# A minibinder against a bacterial pentapeptide repeat-containing protein

Target sequence: MYGADLCGADLRGADLRDADLCGANLRGANLYGANLCGADLRDADLRDADLCGANLRGANLYGANLRGADLRGANLYGADLCGADLRGADLRDADLCGANLRGANLYGANL

Starting binder: SPPSTEEEQEKIAEVMLEFADRTHEAKEPMSVEELIELGKEIAEKEGVEISEELILKMIKVFGGGKPEVEAYLNR

The predicted pose of the binder on its target:
């Protein structure tokens, strides 16, 4: 699925555990409650995606673009967010304990 | 509540990032008191005044996971 075009896709509740989504275009995708545990999302475009309640435990989000993403209640425990763009992301009730945020951009993120 | 100026927003973002980095690198889980003090220390270093509310939000998002921390946040 590298470089997959999933812009605006309806993926609510989808089982995407360990999925290869490296470089995927997920802009505006609805991933509400999706299971992305362990997924490879390196360099994915997740701008304005709905990730509310998603399970991203241990996901690789290295360099991902999460600008404006809705991450309310998402589980990002242990995720790799190194270099990720989280500007304007909604992180209310998210769990980023253990996440690697080195080099990430949190300007305007909402807690 | 959100910061009142662009400069404050940048400093708050830097506080959040440093807080997350420090909790990620910790060898042992931190106590609530250690996490509160860490938030205050980083804010002072960055020269920004942050509320206890924001510190508790940072703990919830970046520093939670221990039962005593979760109990404190839910009181």
């Amino acid at each position: 699925m590298y470089g997959a075009d999933l812009c605006g896709a309806d993926l609510r509740g989808a089982d995407l555990r360990d999925a290869d989504l490296c470089g995927a275009n997920l802009r505006g995708a609805n991933l509400y409650g999706a299971n992305l545990c362990g997924a490879d999302l390196r360099d994915a475009d997740l701008r304005d995606a709905d990730l509310c309640g998603a399970n991203l435990r241990g996901a690789n989000l290295y360099g991902a673009n999460l600008r404006g993403a809705d991450l309310r209640g998402a589980n990002l425990y242990g995720a790799d967010l190194c270099g990720a763009d989280l500007r304007g992301a909604d992180l209310r009730d998210a769990d980023l304990c253990g996440a690697n945020l080195r080099g990430a951009n949190l300007y305007g993120a909402n807690l | 509540s959100p910061p009142s100026t662009e400069e404050e927003q940048e400093k708050i973002a830097e506080v959040m990032l440093e807080f997350a980095d420090r909790t990620h690198e910790a060898k042992e889980p931190m106590s609530v008191e250690e996490l509160i003090e860490l938030g205050k220390e980083i804010a002072e270093k960055e020269g920004v005044e942050i509320s206890e509310e924001l510190i508790l939000k940072m703990i919830k998002v970046f520093g939670g996971g221990k039962p005593e921390v979760e109990a404190y946040l839910n009181r």

The structures and binding effects described here are model predictions, and experiments might show something different.

## Around target L101 and L106

The first candidate changes A to I at position 20 in the binder's helix 1, where the alanine rests against target L101. The result is a large predicted loss against the baseline, the best design so far. The complex cannot be modelled reliably, perhaps because a branched side chain needs more room than this spot offers.

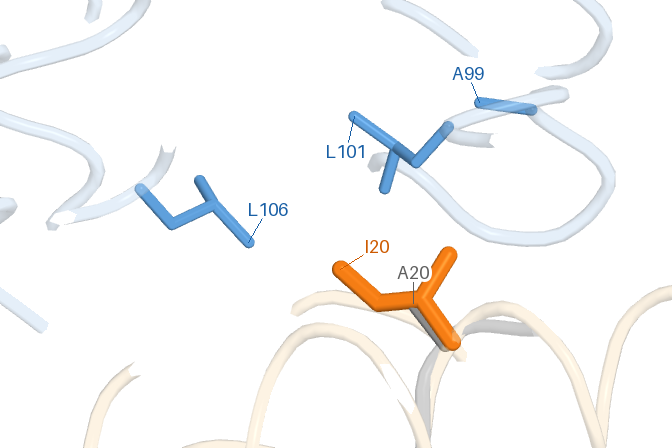
A to I at position 20, overlaid on the earlier pose, with the old side chain gray, the new one orange and target A99, L101 and L106 blue. Only one of the repeated predictions is pictured each time, with dashes for its possible hydrogen bonds; a bond that most other predictions lack is treated as absent in the text.

Also in helix 1, I to E at position 12 replaces a residue with no steady target contact. This candidate is predicted to bind far more weakly, and its placement is uncertain. Contacts do not explain this, though the isoleucine may support the binder's own fold.

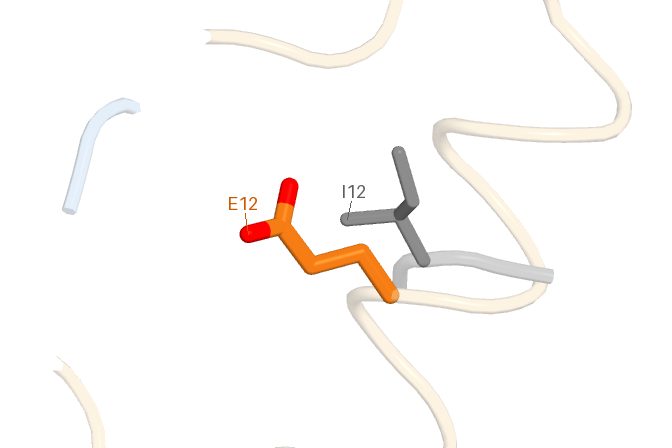
I to E at position 12, with no target residue close enough to draw.

In helix 3, F to H at position 62 alters a ring lying against target L96 and L101. The substitution is expected to reduce affinity sharply. No dependable binding arrangement emerges; a smaller, polar ring is probably a poor partner for leucines.

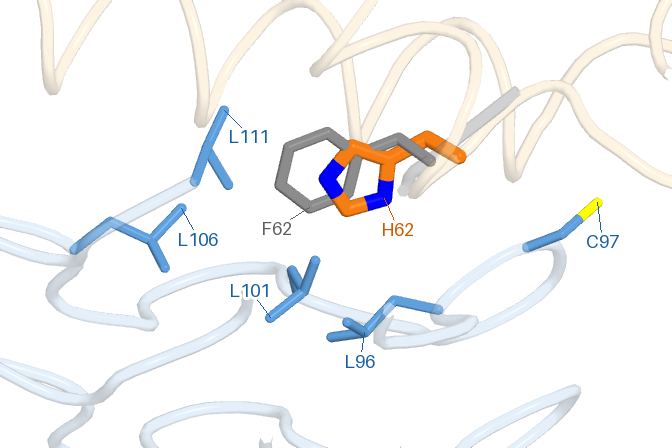
F to H at position 62, overlaid on the earlier pose beside target L96, L101 and L106.

Next comes L to I at position 17, a helix 1 residue touching target L101 and L106. Predicted binding is essentially unchanged, and the baseline keeps its leucine. Isoleucine holds L106 and trades L101 for target A104, suggesting that a nonpolar side chain of equal size serves about as well.

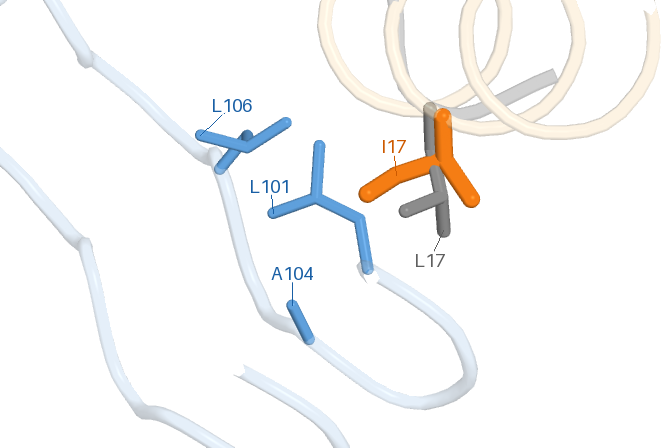
L to I at position 17, near target L101, A104 and L106.

One candidate combines Q to L at position 9, M to I at position 16 and F to A at position 62. Binder Q9 touches and hydrogen-bonds to target Y107, M16 meets target L106 and L111, and F62 covers target L96 and L101. The combination underperforms badly in silico and has no reliable pose. Losing the hydrogen bond or the nonpolar bulk could matter, but the effects cannot be separated.

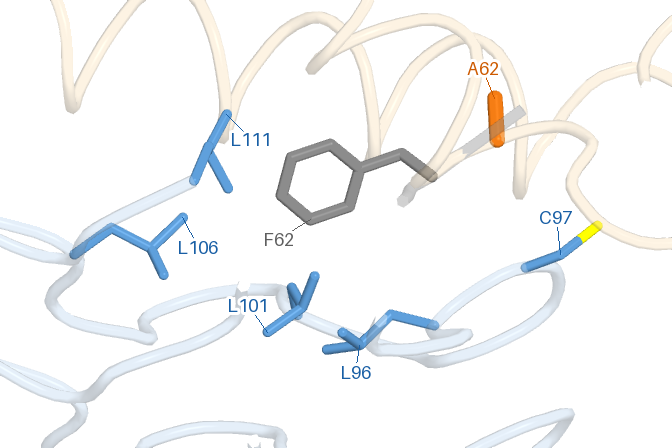
F to A at position 62, overlaid on the earlier pose near target L96, L101 and L106.

## From target R102 to the backbone of L96 and C97

E to D at position 25 shortens a helix 1 side chain that forms a salt bridge with target R102. Expected affinity stays about level, so the baseline stands. Aspartate keeps the bridge, suggesting that either acid will do. Meanwhile, binder H24 loses its hydrogen bonds to the backbone of target G98 and A99 but settles against G98, and binder L17 reaches target A104.

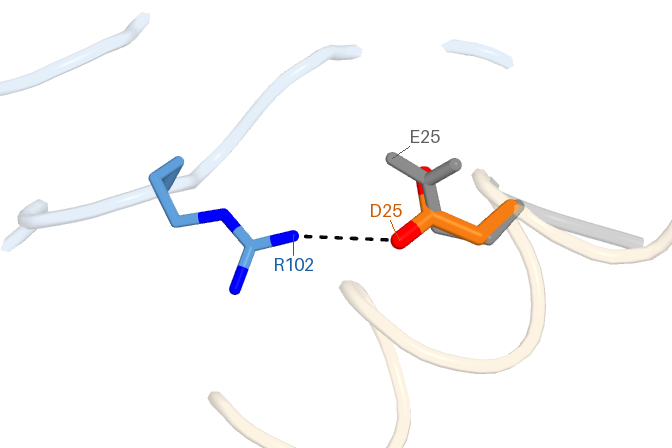
E to D at position 25, beside target R102.

L to M at position 17 revisits the binder's contact with target L101 and L106. It brings a large predicted loss, with no trustworthy model of the complex. Since isoleucine is tolerated, shape seems to matter as well as nonpolar character: methionine is longer and more flexible.

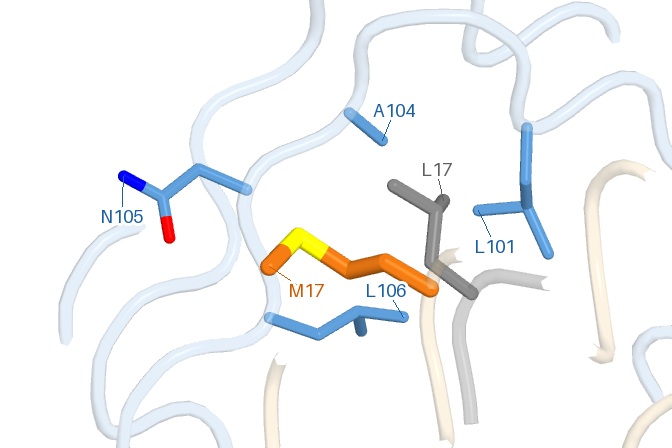
L to M at position 17, near target L101, A104 and L106.

Binder V61, in helix 3, touches target L96 and L111, and its backbone hydrogen-bonds to that of target L96 and C97. With V to P at position 61, the binder is predicted to bind much more weakly and cannot be placed with confidence. Proline lacks a backbone NH and distorts helices, so it probably disrupts this pairing.

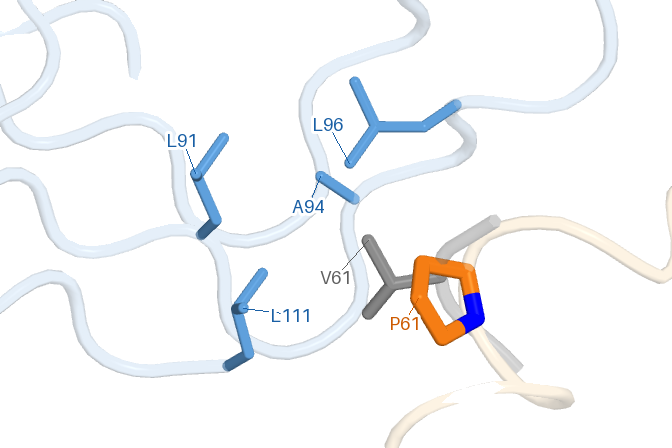
V to P at position 61, near target L91, L96 and L111.

The next candidate carries Q to K at position 9, H to R at position 24 and V to I at position 61. Binder Q9 hydrogen-bonds to target Y107, H24 touches target A99 and N100 while bonding to the G98 and A99 backbone, and V61 sits at target L96, C97 and L111. This candidate outperforms the baseline in silico and replaces it.

K9 touches Y107 without the hydrogen bond, R24 lies along G98 and N100, and I61 keeps the valine's contacts while reaching target L91. Elsewhere, binder L17 and A20 leave target L101, L17 meets target A104, and binder L54 meets target L111. Fuller nonpolar packing may help, but no single substitution can be credited.

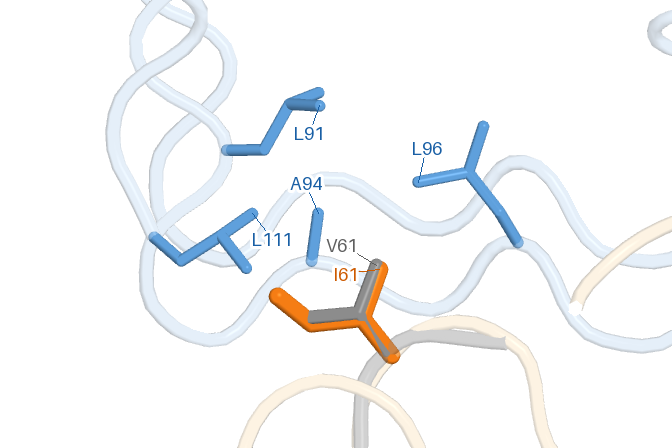
V to I at position 61, among target L91, A94, L96 and L111.

## Helix 1 along target A104 to Y107

Binder L17 now contacts target A104 and L106. L to D at position 17 is expected to reduce affinity greatly, leaving the binder's placement unresolved. Burying a carboxylate against nonpolar groups likely costs it hydration with nothing in return.

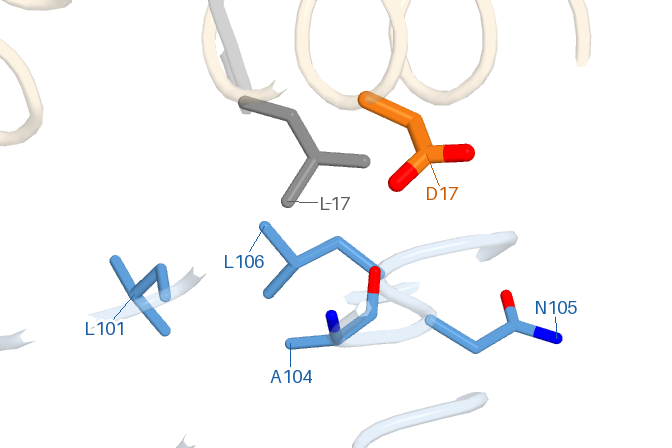
L to D at position 17, near target L101, A104 and L106.

One helical turn away, A to N at position 13 replaces a methyl group touching target L106 and Y107. The outcome is a predicted gain, and this becomes the baseline. Asparagine keeps those contacts and hydrogen-bonds to the backbone of both residues, the likely source of the benefit. Binder F62 also reaches L106, while L54 leaves target L111.

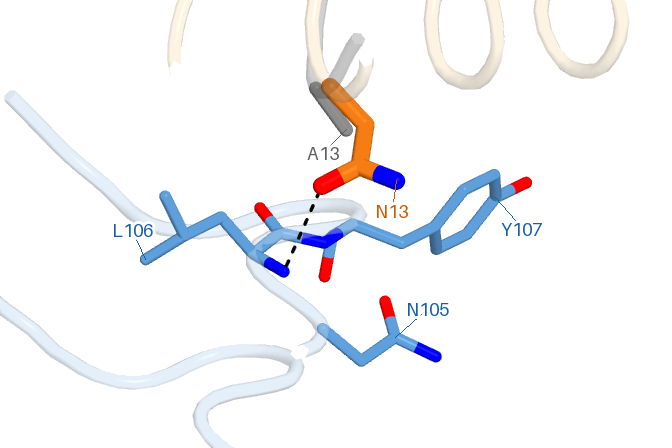
A to N at position 13, beside target N105, L106 and Y107.

## The interface rim and neighboring nonpolar contacts

Another candidate makes R to Q at position 24, E to K at position 28 and E to K at position 41. Binder R24 lies against target G98 and N100, while E28 (in a loop) and E41 (in helix 2) have no lasting target contact. It underperforms by a wide margin in silico. Q24 retains only G98, and neither lysine engages the target. The lost N100 contact or the shift in charge could be responsible.

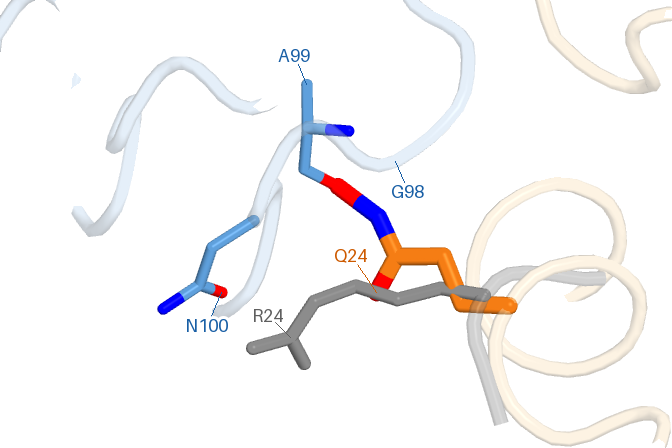
R to Q at position 24, near target G98, A99 and N100.

L to F at position 17 is then tried with K to L at position 60 and G to V at position 63, both in helix 3. Binder L17 meets target A104 and L106, K60 forms a salt bridge with target D93, and G63 grazes target C97. Together they give a large predicted loss and no credible pose. The ring may crowd its site, and leucine cannot make the salt bridge, but neither effect is isolated.

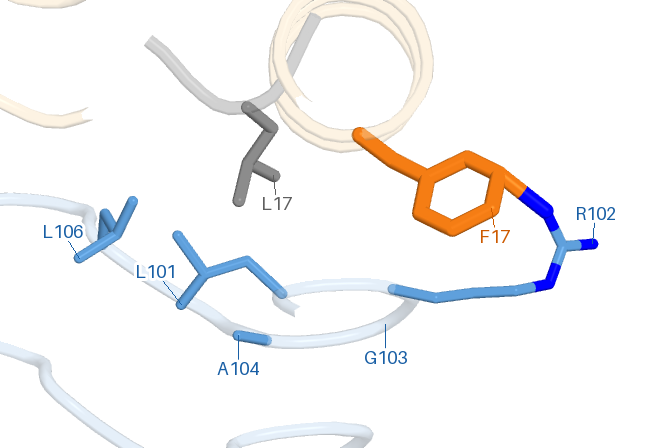
L to F at position 17, near target L101, A104 and L106.

The following candidate joins E to D at position 6, E to D at position 10 and K to Y at position 66. In helix 1, binder E6 hydrogen-bonds to target Y107 and E10 brushes it; loop residue K66 skims target D93, A94 and D95. The combination is predicted to bind far more weakly. Both aspartates preserve their contacts, but Y66 makes no steady one, and binder F62 loses target L106. Removing a positive charge near target acids may contribute, as may aspartate's low helix propensity.

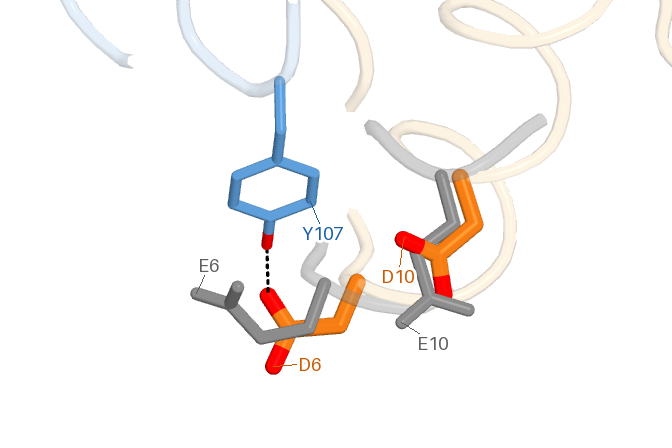
E to D at positions 6 and 10, beside target Y107.

G to V at position 63 now appears alone, where the glycine only grazes target C97. It is expected to enhance affinity and joins the baseline, so it is unlikely to explain the earlier combination's loss. Valine also just brushes C97, and binder F62 loses target L106, so contacts do not explain the gain. Replacing a flexible glycine may steady the binder's backbone.

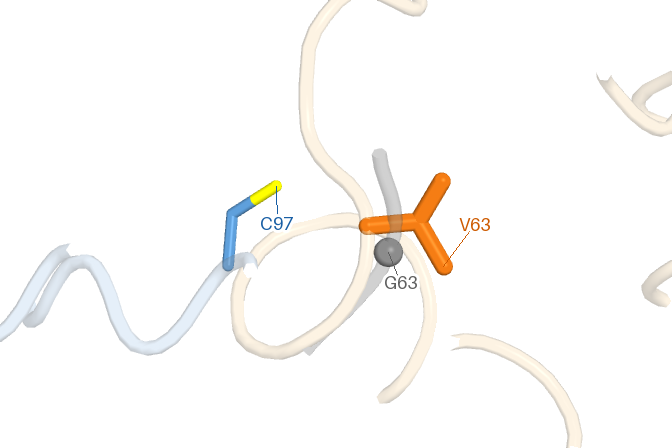
G to V at position 63, beside target C97.

M to F at position 16 alters the helix 1 residue spanning target L106 and L111. A large predicted loss follows, and the baseline stays. Phenylalanine keeps only L111, and binder K57 loses its contact with that residue, suggesting that a rigid ring fits poorly here.

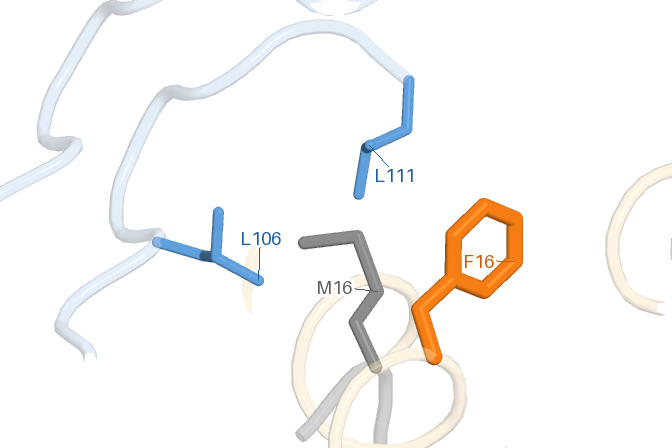
M to F at position 16, near target L106 and L111.

R to V at position 24 comes with M to L at position 58 and K to R at position 60. Binder R24 touches target G98 and N100 and now hydrogen-bonds to the G98 backbone, M58 lightly contacts target L111, and K60 pairs with target D93. This candidate falls far below the baseline in silico, with no reliable placement. Valine lacks arginine's reach and hydrogen-bonding groups, though the helix 3 substitutions may also contribute.

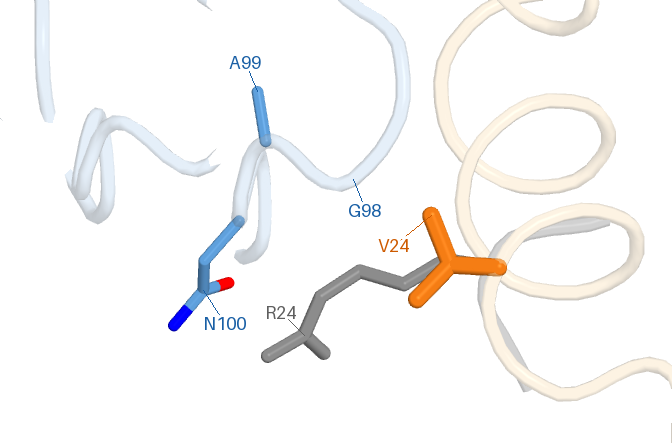
R to V at position 24, near target G98, A99 and N100.

## The whole interface

The best design carries K9, N13, R24, I61 and V63. It is predicted to bind much more tightly than the starting binder, and its interface is modelled with confidence.

Final binder: SPPSTEEEKEKINEVMLEFADRTREAKEPMSVEELIELGKEIAEKEGVEISEELILKMIKIFVGGKPEVEAYLNR

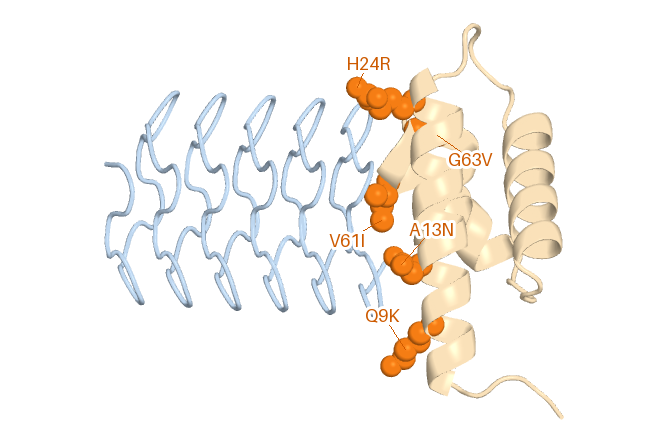
The final complex, with the target pale blue, the binder pale orange and side chains that differ from the start as orange spheres.

The predictions favor a closely fitted nonpolar surface over the target's loop residues L96, L101, L106 and L111. On the binder, that means methionine at 16, leucine or isoleucine at 17, isoleucine or valine at 61, and phenylalanine at 62, with a small residue at 20.

They also favor hydrogen bonds to the target's backbone: from asparagine at 13 to L106 and Y107, from the main chain at 61 to L96 and C97, and, less certainly, from arginine at 24 to G98. Around these, binder D21 and K60 pair with target R102 and D93, while K9 and E10 meet target Y107. Valine is preferred to glycine at 63.

The predictions argue against extra bulk at 16 or 20, methionine or aspartate at 17, proline at 61 and histidine at 62. They also disfavor glutamate at 12, even though that position has no steady contact with the target.